The target is holo-[acyl-carrier-protein] synthase from Saccharospirillaceae, the enzyme that attaches a phosphopantetheine arm to acyl carrier protein. The site is a face of β-strands and the loops beside it, and the design is a 79-residue minibinder.

Target sequence: MKGIGTDIVQIERIEQTLAKQGERFIRRILTEPEQALYHQRHQSIRFLANRFAAKEAISKALGTGISGGIRFTDIEVIPNAQGMPCVSLYNQAKLQLDSLQAEHVLVSLSDEKAYCVAFATCL

Starting binder: MKEKNKKLYKEFLKDLKELAKKLPEEGGMRAQLKGMIKLAELFPEALIELSKYMKKIFEEEGYKEEAEFLEKGIKKLES

Modelled complex:
């Protein structure tokens, strides 16, 4: 195990940010495939909050946070056929994973009424 | 995972699930512990390191009893 990260996101804060920034917020956080899923999920705020929490947790597991050239859109989380979140890394995020000598990222998503939480590890 | 550790891992995971039930929803600590448990179920070999990580979070957030609970379980697994 080469890194661990977690993040807690208040769903209301995501909703407020979306209200202020609109589509620019969506494009900053979600890859194009994730934007397609967002629309399929009826633009669910919980979906967006889950992705925000997941990418924060993954970036912490990489040891950087969303910084050092790592953008939210360099991290992609798409469920497989069983509904499990699967992580793809691009650009600087992929390079960072390689520098840790890690091959995979696992993420778990968990939520309550007011919060979305992610835990991530690099393997 | 060794047979001895496999039984101890399952027992600790069960104890962690009970701990999560006792935590309040407010503040996010319950959800965070639940997320850790989910990841440990997918990757049991990480349980000790995940628990050490979560223990630090409990300490930083003022959850001393919960941190001590995790410490006892970690020590049992490492013994």
């Amino acid at each position: 195990m080469k890194g661990i990260g977690t993040d807690i996101v208040q769903i209301e804060r995501i909703e407020q940010t979306l209200a202020k920034q609109g589509e620019r917020f969506i494009r900053r956080i979600l890859t194009e495939p994730e934007q397609a899923l967002y629309h399929q999920r009826h633009q669910s705020i919980r979906f967006l909050a889950n992705r925000f929490a997941a990418k924060e947790a993954i970036s912490k597991a990489l040891g950087t946070g969303i910084s050092g050239g790592i953008r939210f859109t360099d991290i992609e989380v798409i469920p497989n056929a069983q509904g499990m979140p699967c992580v793809s890394l691009y650009n600087q995020a992929k390079l960072q994973l390689d520098s840790l000598q890690a091959e995979h990222v696992l993420v778990s998503l968990s939520d309550e009424k007011a919060y979305c939480v992610a835990f991530a590890t690099c393997l | 995972m060794k047979e001895k550790n496999k039984k101890l891992y399952k027992e600790f995971l069960k104890d962690l699930k009970e701990l999560a039930k006792k935590l309040p929803e407010e503040g996010g600590m319950r959800a965070q512990l639940k997320g850790m448990i989910k990841l440990a179920e997918l990757f049991p070999e990480a349980l000790i390191e995940l628990s050490k990580y979560m223990k630090k979070i409990f300490e930083e957030e003022g959850y001393k009893e919960e941190a001590e609970f995790l410490e006892k379980g970690i020590k049992k697994l490492e013994s």

The target's strands present hydrophobic residues, including I4, I8, L106, V117 and F119, alongside the polar T6, S108 and S110, with E112, K113 and A114 in an adjoining loop. The binder lays helices 2 and 3 against the strands, while the loop before helix 2 approaches the target's loop. All structures and effects on binding described here are computed predictions, not laboratory measurements. Each variant is made from the parent, the best design so far, and compared with it.

The first variant combines L42K and Y53N, and it ranks far worse. In the parent, L42 rests against target M84, and Y53 covers target I4, G5, T6 and F119. With lysine and asparagine in their places, the binder has no reliable placement. Lost hydrophobic contact is a likely cause, though the two mutations cannot be separated.

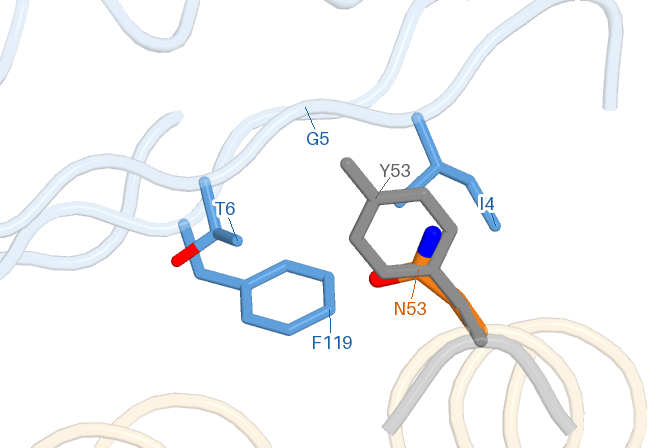
Y53N beside target I4, G5, T6 and F119, with the old side chain in gray, the new one in orange and target residues in blue. Throughout, dashed lines are the polar contacts of just the one model drawn; a bond that most other predictions lack is treated as absent in the text.

A46I, in helix 3, is predicted to be neutral. Alanine and isoleucine both touch target M1, so the added bulk finds no new partner. A backbone hydrogen bond appears between binder G35 and target S110 without evident benefit, and the parent keeps A46.

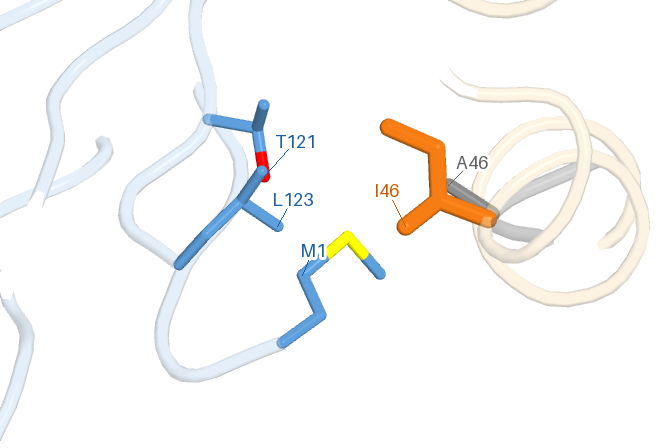
A46I with target M1, T121 and L123.

With G28A and Y53V together, predicted affinity falls sharply. Binder G28 is a loop residue that only grazes target I8, Y115 and V117, whereas Y53 lies across the strands. The modelled complex becomes uncertain. Valine may be too short to replace the ring, or the loop may need glycine's flexibility.

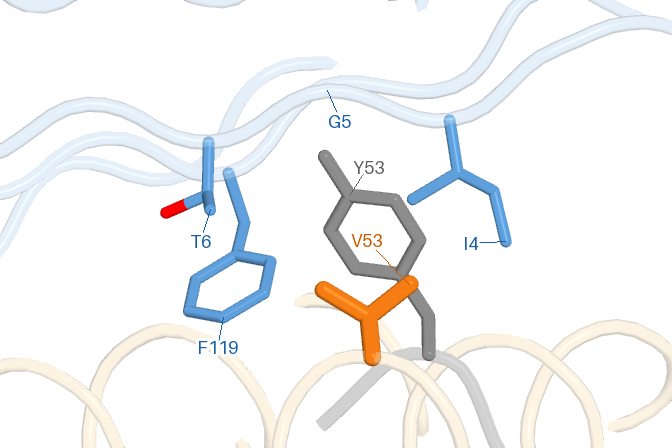
Y53V near target I4, G5, T6 and F119.

The variant carrying A31G and F43N is expected to be a stronger binder. Position 31, in helix 2, gives up its methyl contacts with target E112 and V117, keeps its backbone hydrogen bond to S110 and adds one to E112. Binder F43 leaned on target L123, which asparagine scarcely reaches. Elsewhere, binder E25 gains a hydrogen bond to the target A114 backbone and L39 gains contact with target V107 and S108, while Q32 loses its packing against target T6. Glycine may let the helix settle closer, but neither mutation is tested alone. Both pass into the new parent.

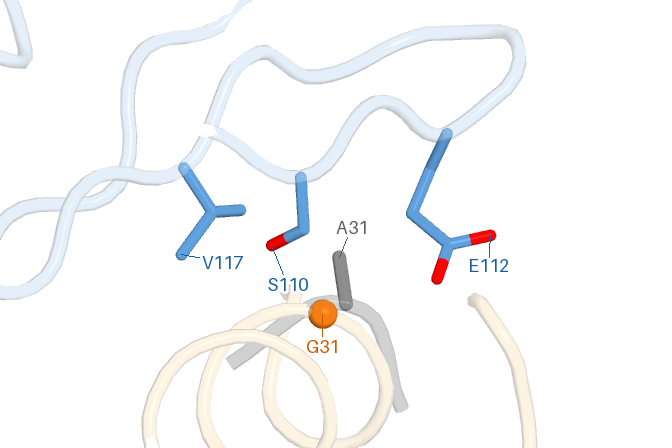
A31G with target S110, E112 and V117.

G31V gives a poorer predicted binder. Valine touches target S110, D111, E112 and V117, but glycine's backbone hydrogen bonds disappear, and binder E25 loses its bonds to the target K113 and A114 backbone. A branched side chain here appears to wedge the binder away from the target's loop.

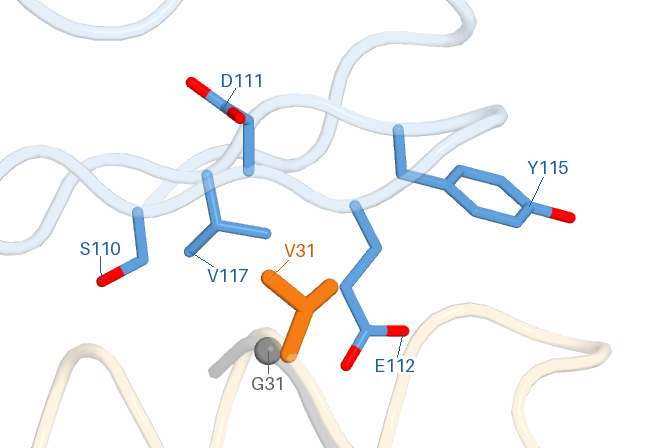
G31V among target S110, D111, E112, Y115 and V117.

L39N is predicted to be strongly deleterious. The leucine reaches from helix 2 to target L106, V107, S108, F119 and A120, and with asparagine no dependable binding mode emerges. An amide probably pays to shed its water on this largely nonpolar patch and gets little back.

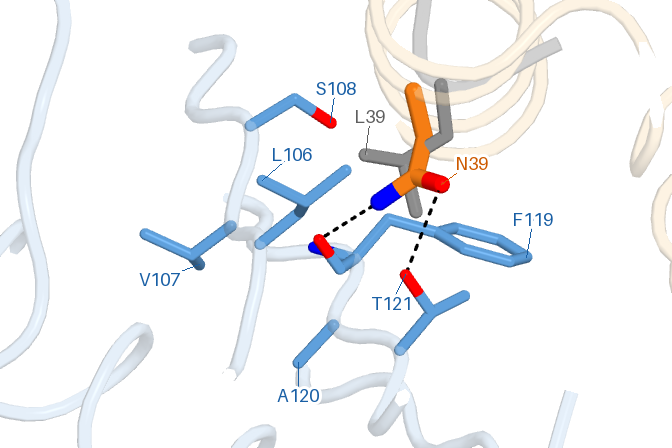
L39N facing target L106, V107, S108, F119, A120 and T121.

Pairing Q32I with L50N ranks worse. Isoleucine contacts target T6, I8, V117 and F119 but cannot make glutamine's hydrogen bond to T6. In helix 3, N50 retains target F119 and lets go of M1 and I4. The binder also loses the bonds from E25 to target A114 and from G27 to target Y115, and M54 leaves target F119. Either mutation could be responsible.

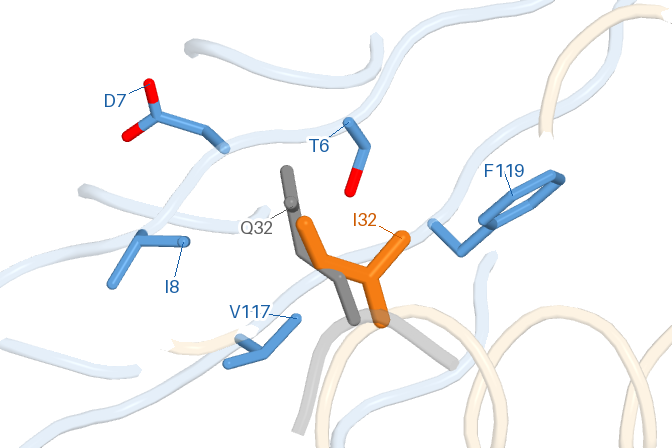
Q32I beside target T6, D7, I8, V117 and F119.

K34R leaves predicted affinity about where it was. Arginine forms a salt bridge with target E112 just as lysine does, suggesting that the positive charge matters more than its shape. K34 stays.

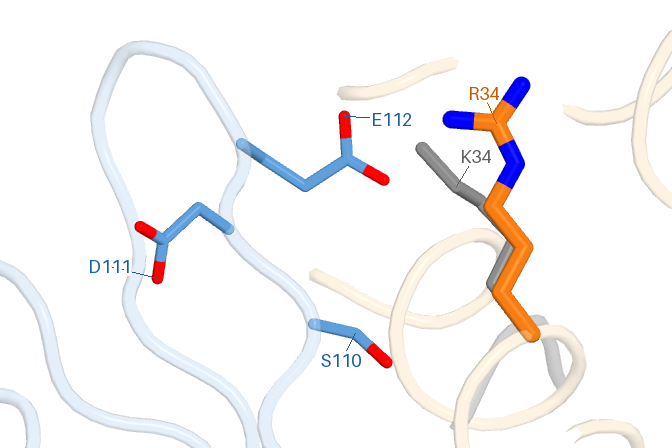
K34R with target S110, D111 and E112.

E25W plus R30Y yields a much poorer predicted binder. Tryptophan still lies against target E112 and K113, but trades the hydrogen bonds to the K113 and A114 backbone for one to the D111 backbone. Tyrosine touches target E112 and bonds to it through its own backbone, yet cannot replace arginine's salt bridge. The bridge from binder K34 and the bond from G27 to target Y115 also go. The aromatic pair seems to disrupt the polar network around this loop.

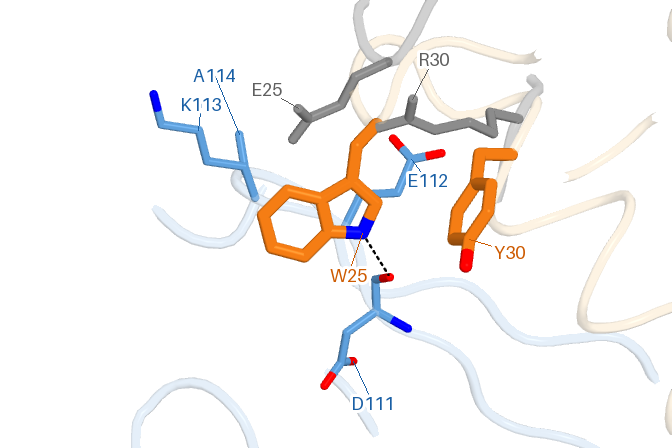
E25W and R30Y near target D111, E112, K113 and A114.

Predicted affinity falls steeply for R30N with E49F. In the parent, R30 pairs with target E112 and E49 lies against target M1; the variant cannot be placed with confidence. Losing the salt bridge is a plausible cause, although the new ring on helix 3 may contribute.

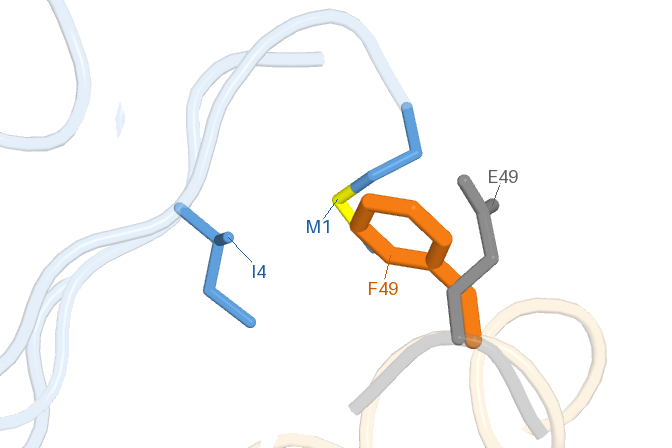
E49F with target M1 and I4.

Q32K ranks about level with the parent and is not kept. Lysine's long chain lies along target T6, I8 and V117 without the hydrogen bond to T6. Target Y115 now bonds to the backbone of binder E25 instead of G27, and G31 loses its bond to target E112. Glutamine's hydrogen bond therefore looks dispensable, at least with lysine in its place.

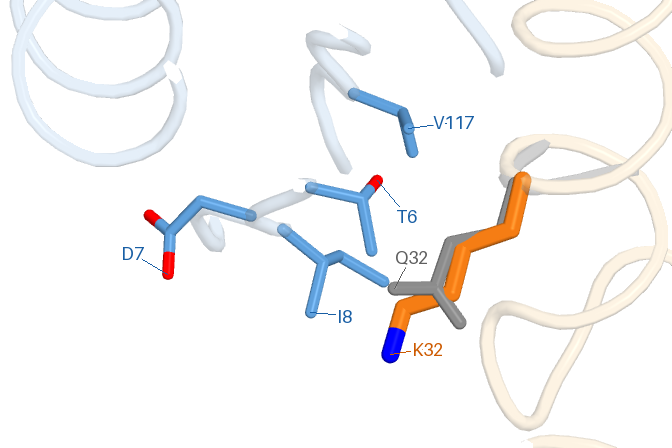
Q32K beside target T6, D7, I8 and V117.

Combining M36I and Y53V is expected to give a far weaker binder. Both original residues contact target F119, with Y53 also reaching I4, and the variant has no trustworthy docked arrangement. Every variant that replaces Y53 has fared badly, which points to the ring, but each carries a second mutation.

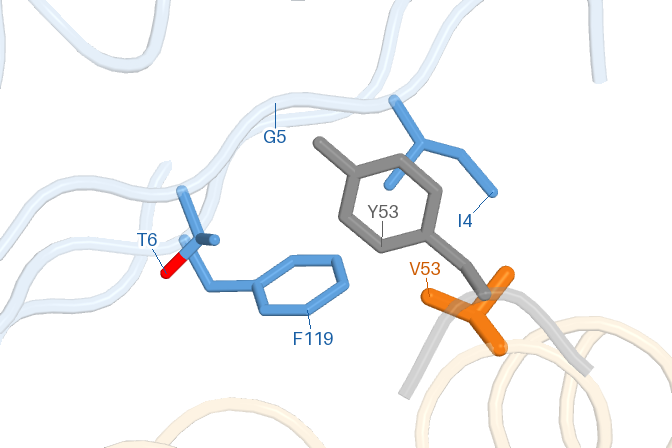
Y53V shown with target I4, G5, T6 and F119.

L39F ranks far worse. Although phenylalanine is hydrophobic, the binder no longer settles convincingly on the target. The space by target L106, S108 and F119 may be too tight for a ring. Taken with L39N, this suggests that the position needs leucine's shape as well as its nonpolar character.

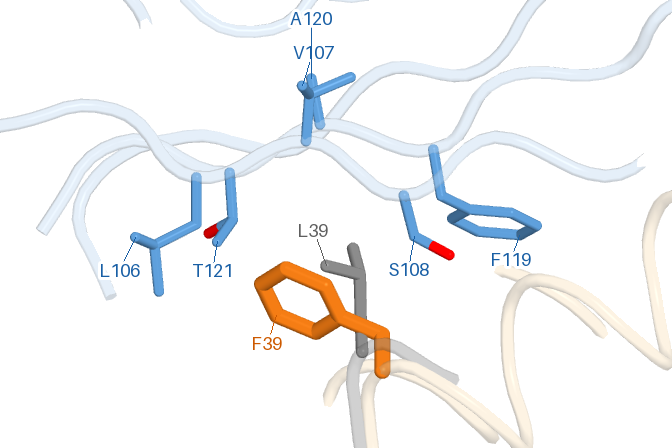
L39F facing target L106, V107, S108, F119, A120 and T121.

With M29I, predicted affinity rises. Neither side chain at this helix 2 position makes persistent contact with the target, so the contacts do not explain the gain. An effect on the binder's own fold is possible. This variant becomes the parent.

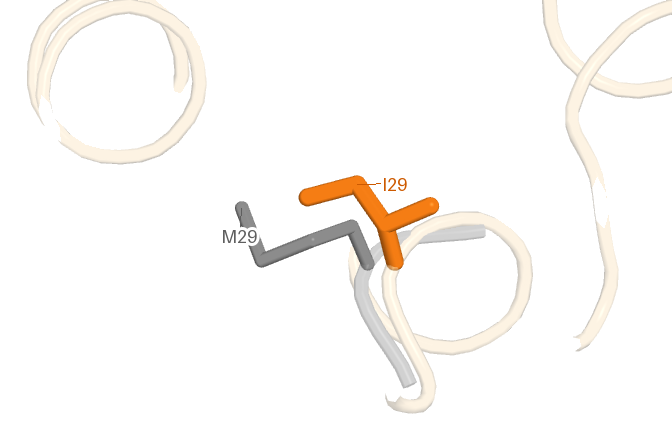
M29I, with no target residue near enough to be drawn.

E25W together with I57F is predicted to be highly deleterious. Tryptophan loses the hydrogen bonds to target K113 and A114 and merely brushes E112. Position 57 remains marginal, skimming target I8 instead of T6 and F119. Binder R30 and K34 lose their salt bridges, and G27 its bond to target Y115. Similar damage in both E25W variants implicates the tryptophan, without isolating it.

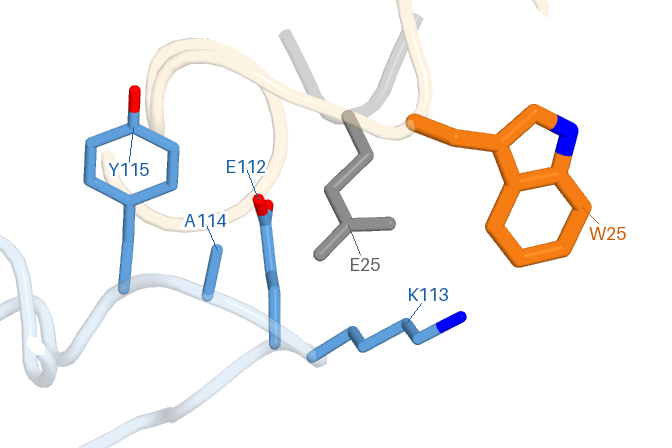
E25W near target E112, K113, A114 and Y115.

The E25M and G31R variant is a far poorer predicted binder. In the parent, E25 bonds to the target loop's backbone and G31 to target S110 and E112; after the change, the binding geometry is unresolved. Methionine lacks the carboxylate for those bonds, and arginine may crowd a spot where even valine is unfavorable.

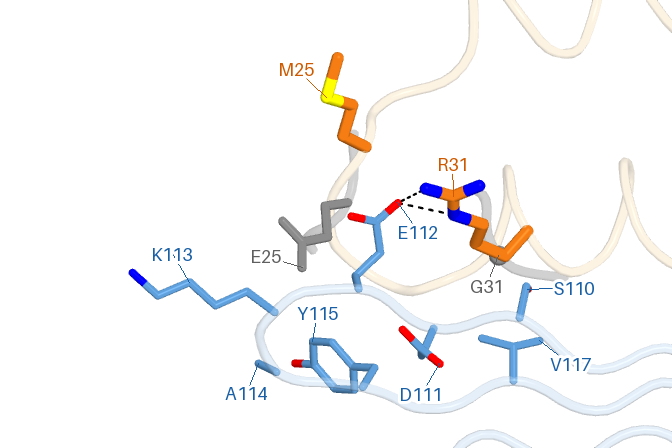
G31R and E25M with target S110 through Y115 and V117.

E49L ranks worse. Leucine touches target M1 just as glutamate does, so the contacts offer no explanation. The parent keeps E49.

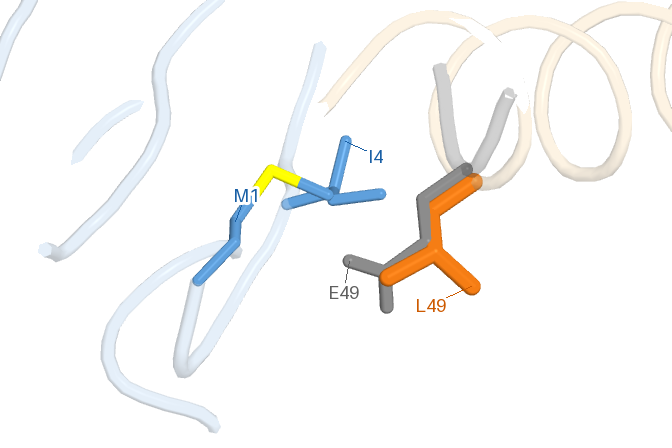
E49L beside target M1 and I4.

The best design overall carries M29I, A31G and F43N. It ranks far better than the starting binder, and its interface is predicted with confidence.

Final binder: MKEKNKKLYKEFLKDLKELAKKLPEEGGIRGQLKGMIKLAELNPEALIELSKYMKKIFEEEGYKEEAEFLEKGIKKLES

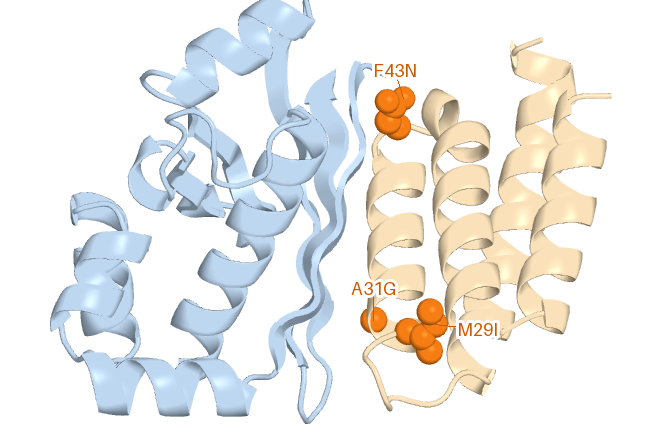
The whole final complex, with the target in pale blue, the binder in pale orange and side chains that differ from the start as orange spheres.

The predictions favor a binder that covers the target's strands with well-fitted hydrophobic side chains. The clearest case is leucine at binder position 39, where both an amide and an aromatic ring are strongly disfavored. Binder M36, L50, Y53 and M54 cover the patch around target I4 and F119. Large, mostly nonpolar residues appear preferable there, although the evidence comes from paired mutations and M54 is untested. Extra hydrophobicity near target M1 brings nothing at binder position 46 and is disfavored at 49.

Around target E112, the predictions favor close backbone approach and polar contacts: glycine at binder position 31, glutamate at 25 to bond with the target loop's backbone, arginine at 30, and lysine or arginine at 34. Position 32 accepts glutamine or lysine. Isoleucine is preferred to methionine at 29 for reasons the interface does not show, and the ring at 43 can be spared, at least alongside G31. The changes to avoid are bulk at 31, hydrophobic replacements at 25, loss of the positive charge at 30, and small or polar substitutes for the residues that cover the hydrophobic patch.